A phenylalanine on a β-strand dominates this site: it meets more of the binder than any other target residue does. The target is a bacterial BFN domain-containing protein, and the binder is a 69-residue minibinder. Every structure and every change in binding described here is computed by a model that judges predicted interfaces; none is measured.

Target sequence: MLRMTIEGVGFDHLRQTVVVLKDWEGTKLLPIWIGPAEARAIQIELEGARPARPMSHDLLLSVVTAASGRVTRVVINDLQDATFFATIDIDTPQGTRHIDARPSDAIAVAARAKCPVFIDGGALDALIDADEIGGLPASESGQNSDGADDEETARFKRLLGDE
Starting binder sequence: RRIRPEDPLGRIAEALRRGRARFEREGGRIVARVGDEVVLYIFYDSPEDAPSLEEARELAREFVERLYR

Predicted complex (target, then binder):
């Protein structure tokens, strides 16, 4: 399991939105293509901005707290068919719960909860070197949340194969 | 508090508006930096898809407008 920081957001040449995680040593990156609303949610928290009303991920944490829970970590633990999988781990009075989540939502929650973010399992195969010229990240997976084009999925798989 | 692209609340928006962001090619991507800190990443599939640094700056402005809309 590799501990990551939320480095920031970006986009690709196809104008798709991405969130970037970086390992603690700063030598590895994980780009994850996400929706613009989720990127906004992440960036707002990274900057310490305070919207006038709670955003969806603020509300989600409030609901967890109201149910006597606490978000303890996020794990991005698999990559299947250009789709990343994540869990949000929550301590509750009835024990620890592992909540299936889109990585974009899990990261937005982790930024707000200030909990650690990890990558593990099949997601480790998507790491790229921060300095690697030939390790171009996939540009097609930024639409995973909306049923991405099959052509974009195929391109993403091809780029990951260039490990 | 509402965050809008024209407000100086966003770190990326402020850096772009003030001309403080340097755009550089790094590791097969373009980064925008303020000091030593990367504030924005721009990815592309191959060198042929890479925007010029001037184009990257304009694309970044468009991206920030979409992000804070």
């Amino acid at each position: 399991m590799l501990r990551m920081t939320i480095e920031g957001v970006g986009f690709d040449h196809l104008r798709q939105t991405v969130v970037v995680l970086k390992d603690w040593e700063g030598t590895k990156l994980l780009p994850i293509w996400i929706g613009p609303a989720e990127a906004r949610a992440i960036q707002i928290e990274l900057e310490g901005a305070r919207p006038a009303r709670p955003m969806s991920h603020d509300l989600l944490l409030s609901v967890v707290t109201a149910a006597s829970g606490r978000v303890t970590r996020v794990v991005i633990n698999d990559l299947q068919d250009a789709t990343f999988f994540a869990t949000i781990d929550i301590d509750t009075p009835q024990g620890t719960r592992h909540i299936d989540a889109r990585p974009s939502d899990a990261i937005a929650v982790a930024a707000r909860a200030k909990c650690p973010v990890f990558i593990d399992g099949g997601a480790l195969d998507a790491l790229i070197d921060a300095d690697e010229i030939g390790g171009l990240p996939a540009s097609e997976s930024g639409q995973n949340s909306d049923g991405a084009d099959d052509e974009e999925t195929a391109r993403f798989k091809r780029l990951l194969g260039d490990e | 508090r509402r965050i809008r692209p024209e407000d100086p609340l966003g770190r990326i928006a402020e850096a772009l508006r003030r001309g403080r962001a340097r755009f550089e090619r790094e590791g097969g991507r373009i980064v925008a930096r303020v000091g030593d800190e990367v504030v924005l990443y721009i990815f592309y599939d191959s060198p042929e898809d890479a925007p010029s640094l001037e184009e990257a700056r304009e694309l970044a402005r468009e991206f920030v407008e979409r992000l804070y809309r």

That phenylalanine is target Phe11. The binder's third strand runs alongside it, with backbone hydrogen bonds from binder Tyr41 to target Val9 and Phe11, and from binder Phe43 to target Phe11 and His13. Binder helix 2 adds Leu59, Ala60 and Phe63 against Phe11, a salt bridge from Glu62 to target Arg15, and Leu67 against target Ala39 and Arg40. Binder Ile12, on helix 1, meets target Gln43.

Each trial modifies the reference, meaning the best design so far. A replacement is carried forward only when predicted binding improves.

Trial 1 makes the replacement Leu40→Ile on binder strand 3. Predicted binding is reduced. Leu40 rests against target Val9 and Phe11; Ile40 keeps Phe11 but loses Val9. The two side chains are equal in size and greasiness, so the difference probably lies in their shape.

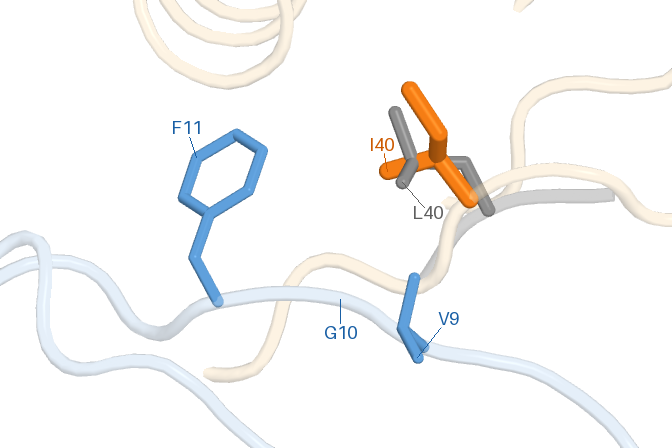
Leu40→Ile on the binder, with the old side chain in gray, the new one in orange, and target Val9, Gly10 and Phe11 in blue. Dashes in these pictures mark polar contacts in a single prediction; only those that persist from model to model count as bonds in the text.

Trial 2 is Arg29→Val on binder strand 2. Predicted binding is essentially unchanged, so the reference stays. Arg29 lies against target Leu29, and its side chain hydrogen-bonds to the backbone of target Ala130. Val29 has no lasting contact. The pose shifts, however, and binder Arg66 gains a hydrogen bond to the backbone of target Arg15, which may offset the loss.

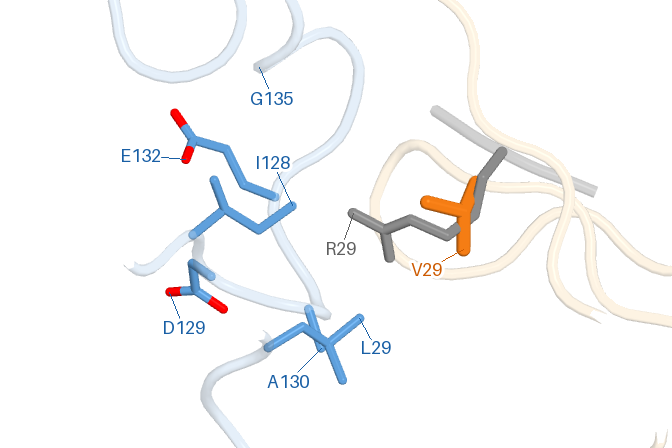
Arg29→Val on the binder, near target Leu29, Ile128, Asp129, Ala130, Glu132 and Gly135.

Trial 3 is Phe43→Met, at the center of binder strand 3's contacts. The replacement is predicted to weaken binding. Phe43 covers target Asp12, Val18, Val20 and Pro31. Met43 keeps the backbone pairing with Phe11 and His13, and still meets Asp12 and Pro31, but loses both valines. Methionine is nonpolar but lacks the broad aromatic ring, which probably explains the poorer cover.

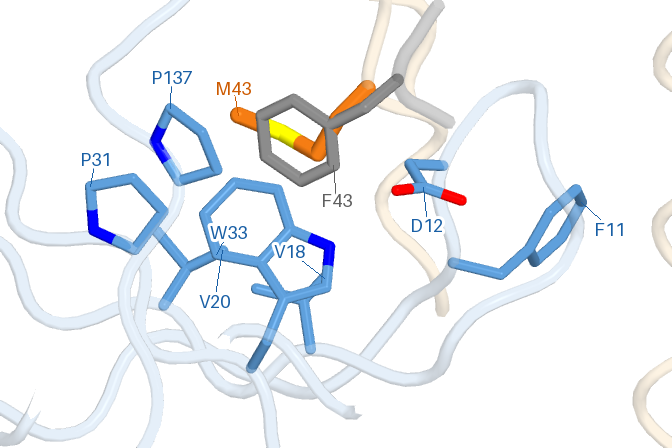
Phe43→Met on the binder, with target Phe11, Asp12, Val18, Val20, Pro31, Trp33 and Pro137.

Trial 4 turns to the end of binder helix 2 with Leu67→Thr. Predicted affinity is lower. Leu67 lies against target Ala39 and Arg40, and its backbone hydrogen-bonds to Arg40. Thr67 meets only target Pro36. As the pose shifts, binder Leu9, Ile12 and Tyr68 gain contacts with target Ile44, Glu47 and Gln43 respectively, while Ala60 leaves Phe11. Threonine is smaller and more polar, so it likely fills this spot less well.

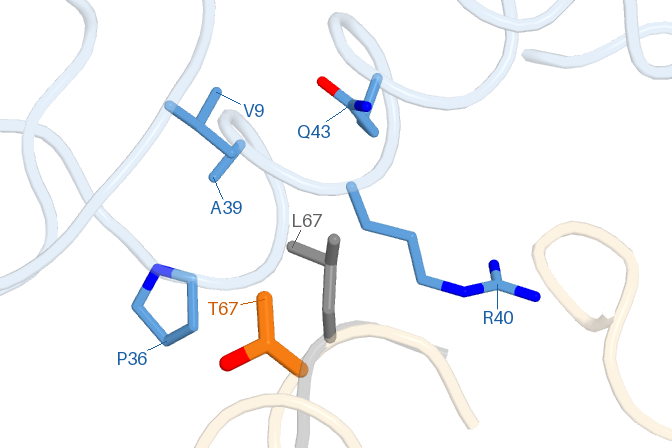
Leu67→Thr on the binder, near target Val9, Pro36, Ala39, Arg40 and Gln43.

Trial 5 combines Phe43→Tyr + Tyr44→Gln + Phe63→Asn + Leu67→Lys. The set is predicted to be severely damaging, and the model no longer settles on a reliable pose. In the reference, Tyr44 touches target His13, Phe63 covers target Val9, Gly10, Phe11 and Thr17, and Phe43 and Leu67 make the contacts already described. All four replacements add polarity to a largely nonpolar surface, a plausible cause, but the trial can't say which one matters most.

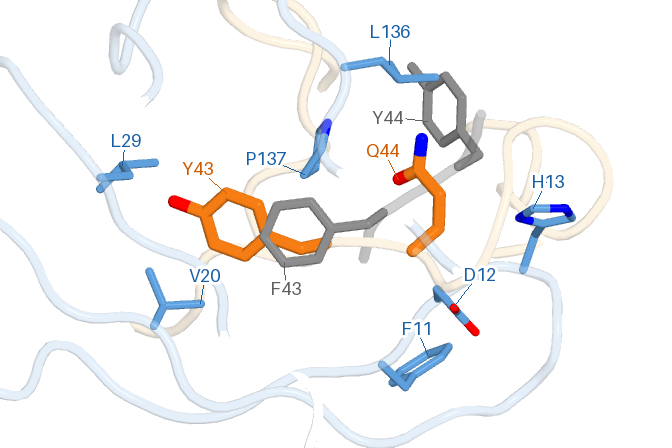
Phe43→Tyr and Tyr44→Gln, laid onto the earlier design's pose, with target Phe11, Asp12, His13, Val20, Leu29, Leu136 and Pro137.

Trial 6 is Leu59→Met on binder helix 2. Predicted binding is improved, and Met59 joins the reference. Leu59 meets only target Phe11, whereas Met59 reaches Phe11, His13 and Arg15. The gain comes despite a pose shift that costs Tyr41 its backbone hydrogen bond with Val9. Methionine's longer side chain probably accounts for the wider reach.

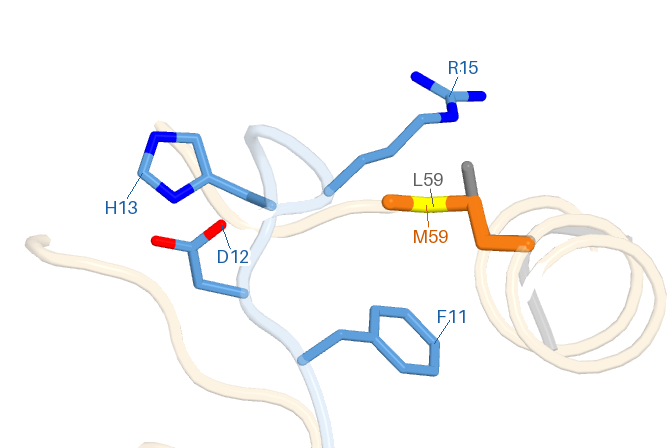
Leu59→Met, with the old binder laid onto the new pose, near target Phe11, Asp12, His13 and Arg15.

Trial 7 is Ile12→Val on binder helix 1. The replacement is predicted to weaken binding. Ile12 only grazes target Gln43 and Glu47, and the shorter Val12 reaches neither. The pose shifts too: binder Pro8 and the backbone of Leu9 both lose Glu47, and Arg29 loses its hydrogen bond to the backbone of target Asp129, though Leu40 gains firmer contact with Phe11. The smaller side chain may anchor the helix less well.

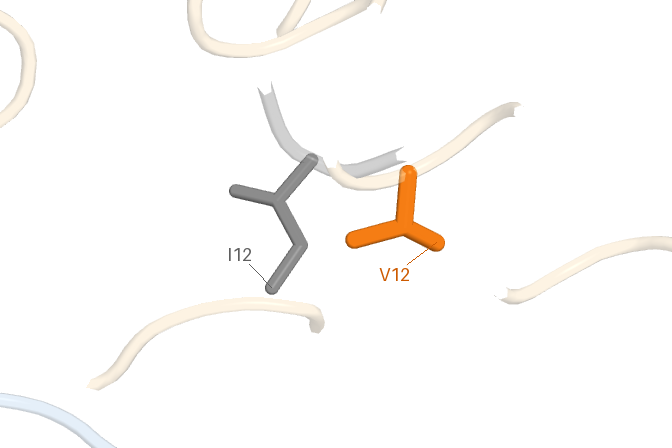
Ile12→Val, with the old binder laid onto the new pose and no target residue close enough to be drawn.

Trial 8 is Phe63→Ser on binder helix 2. Predicted binding is reduced. Phe63 spreads over a patch of the target's strands, while Ser63 touches only Phe11. Leu40 and Leu67 pick up contacts with target Phe11 and Pro36, but Pro8 and Leu9 again lose Glu47. Serine is small and polar, so it is likely a poor substitute for a large aromatic side chain here.

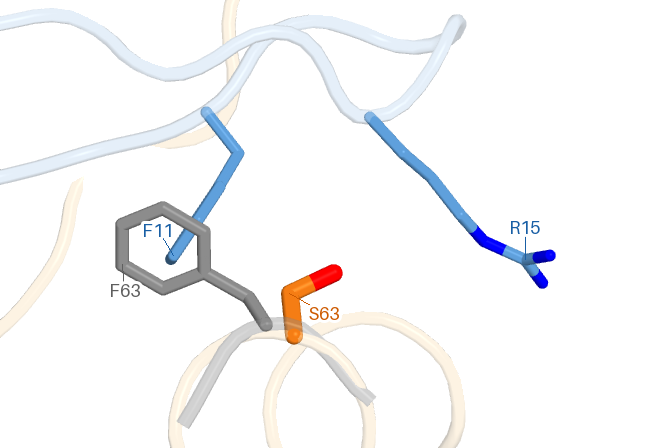
Phe63→Ser, with the old binder laid onto the new pose, near target Phe11 and Arg15.

Trial 9 repeats Leu40→Ile, now with Met59 present. Predicted affinity is lower again. Here Leu40 only brushes target Val9, Gly10 and Phe11, while Ile40 sits more firmly against Phe11 in a shifted pose. The contacts alone don't explain the loss.

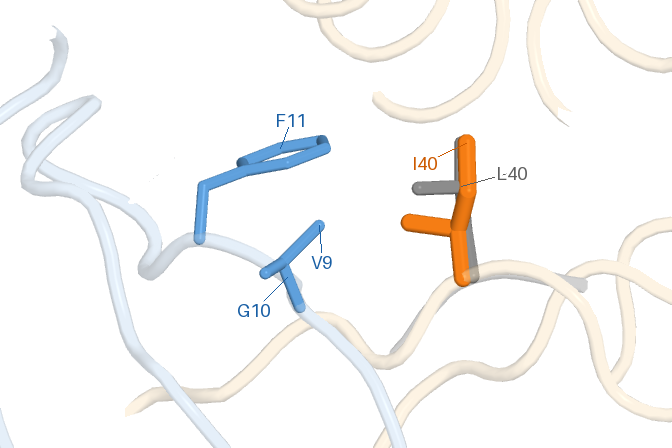
Leu40→Ile in the Met59 design, with the old binder laid onto the new pose, near target Val9, Gly10 and Phe11.

Trial 10 is Leu53→Lys on binder helix 2, away from the target. Predicted binding is reduced. Neither side chain makes a steady contact, but the pose shifts: Tyr68 gains a hydrogen bond to target Glu47, while Pro8 and Leu9 lose theirs with that residue. Leu53 may instead support the binder's own packing, where a charge would fit poorly.

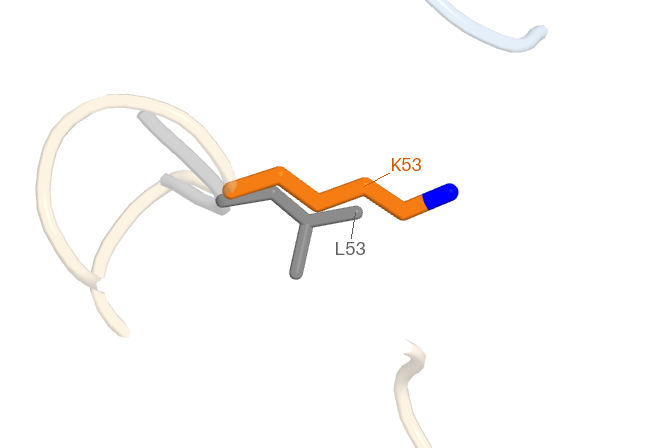
Leu53→Lys, with the old binder laid onto the new pose and no target residue close enough to be drawn.

Trial 11 is Leu40→Lys. The replacement is predicted to be severely damaging, and no trustworthy pose emerges. Leu40's neighbors are target Val9, Gly10 and Phe11, and a positive charge is probably unwelcome in such nonpolar company.

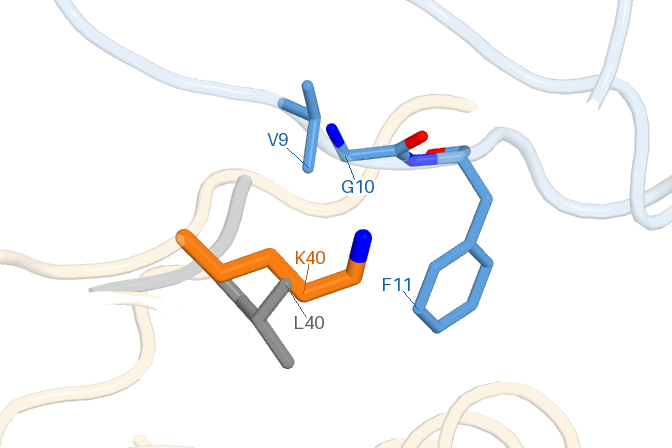
Leu40→Lys, laid onto the earlier design's pose, with target Val9, Gly10 and Phe11.

Trial 12 is Glu24→Val on binder strand 1. It is predicted to strengthen binding, and Val24 joins the reference. Neither side chain has a steady target contact, and the shifted pose even costs Arg29 its contact with target Leu29. The interface doesn't explain the gain; the benefit may lie within the binder.

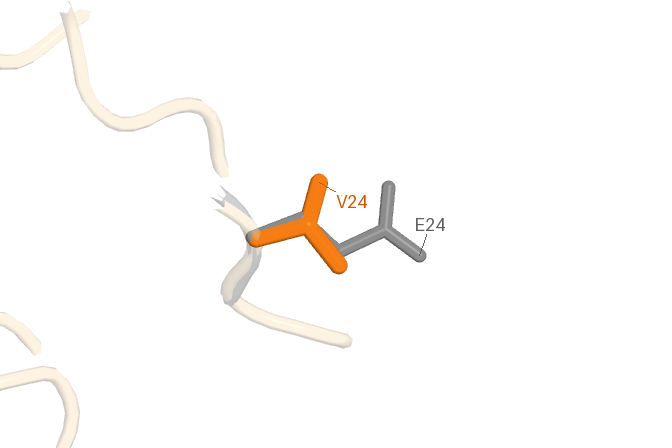
Glu24→Val, with the old binder laid onto the new pose and no target residue close enough to be drawn.

Trial 13 is Ala50→Leu, in the loop before binder helix 2. Predicted binding is greatly reduced. Neither residue steadily touches the target; the one recorded loss is Met59's contact with Arg15, which seems too little to explain so large a drop. The bulkier leucine may disturb the loop itself.

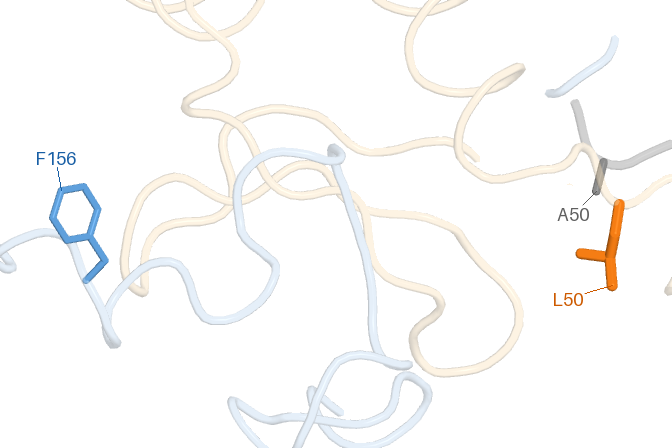
Ala50→Leu on the binder, with target Phe156.

Trial 14 is Ile42→Gln on binder strand 3. Predicted affinity is far lower, and the pose becomes unreliable. Ile42 rests against target Phe11, where glutamine's polar side chain is likely a poor match.

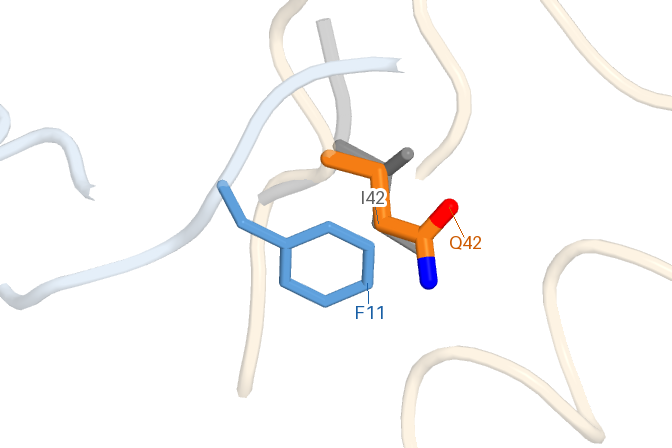
Ile42→Gln, laid onto the earlier design's pose, with target Phe11.

Trial 15 is Ala60→Leu on binder helix 2. This is predicted to be highly damaging, again without a dependable pose. Ala60 also sits against Phe11. Leucine is just as nonpolar, so its extra bulk is the likelier problem.

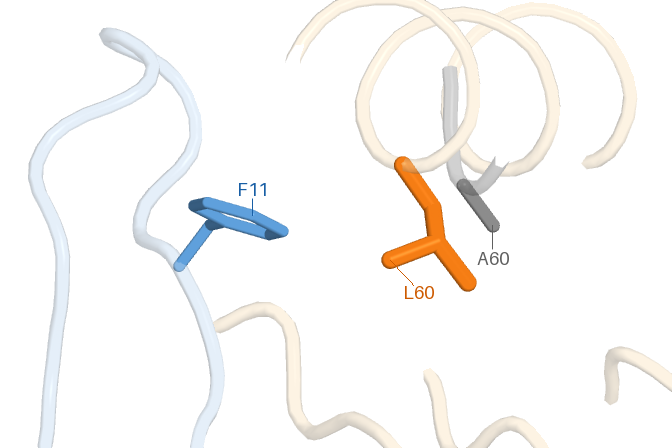
Ala60→Leu on the binder, with target Phe11.

Trial 16 combines Leu9→Met + Val39→Ile + Leu40→Ile + Arg69→Phe. Predicted binding is improved, and all four join the reference. Met9 gains contact with target Ile44, replacing Leu9's backbone hydrogen bond to Glu47. Ile39 grazes Val9 as Val39 does, Ile40 stays against Phe11, and Phe69 lightly touches target Arg40, which Arg69 does not. The gain belongs to the set: Leu40→Ile alone lowers predicted binding in two earlier references, so its partners may compensate for it.

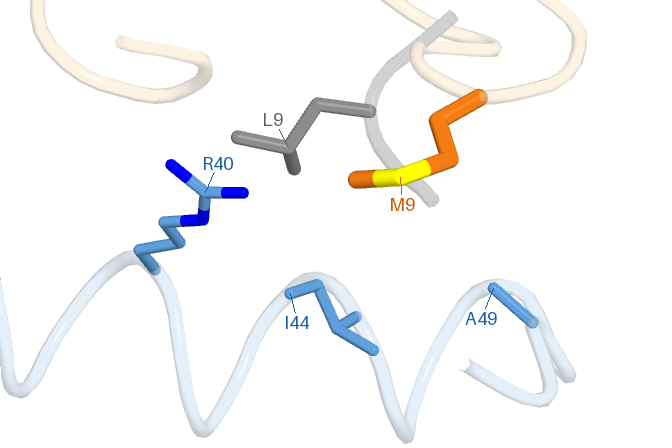
Leu9→Met, with the old binder laid onto the new pose, near target Arg40, Ile44 and Ala49.

The reference now stands as the best design overall, with predicted binding far better than the starting design's. It carries Leu9→Met, Glu24→Val, Val39→Ile, Leu40→Ile, Leu59→Met and Arg69→Phe.

Final binder sequence: RRIRPEDPMGRIAEALRRGRARFVREGGRIVARVGDEVIIYIFYDSPEDAPSLEEAREMAREFVERLYF

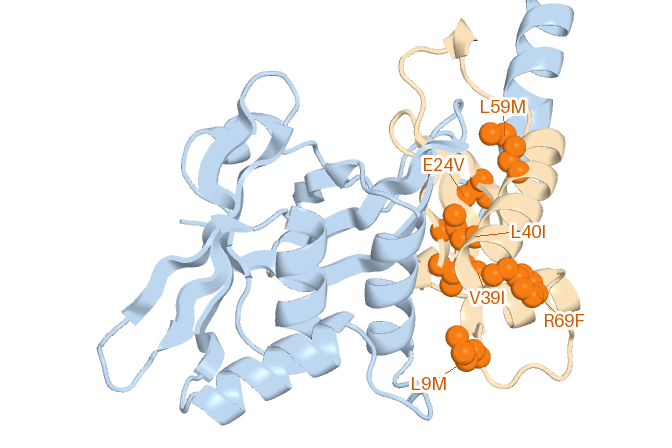
The whole final complex, with the target in pale blue, the binder in pale orange, and side chains that differ from the start as orange spheres.

What does this target want from a binder? The predictions favor a strand paired with target residues 9 to 13 and a helix closing over Phe11. On the strand, position 43 favors phenylalanine over methionine, and position 42 favors isoleucine over glutamine. Position 40 needs a nonpolar side chain: lysine fares very badly, and leucine beats isoleucine when changed alone, though isoleucine is accepted within the combined set.

On the helix, the predictions favor a long, nonpolar methionine at 59, a small alanine at 60, a large aromatic at 63 and leucine at 67. Isoleucine is preferred to valine at 12, while Arg29 appears replaceable. Glu62 opposite target Arg15 and Tyr41 beside target Glu7 look well matched, but neither is tested.

The main things to avoid are polar or charged replacements facing Phe11, and extra bulk at position 60. Positions away from the target deserve care too: the predictions favor valine at 24, alanine at 50 and leucine at 53, for reasons the contacts don't show.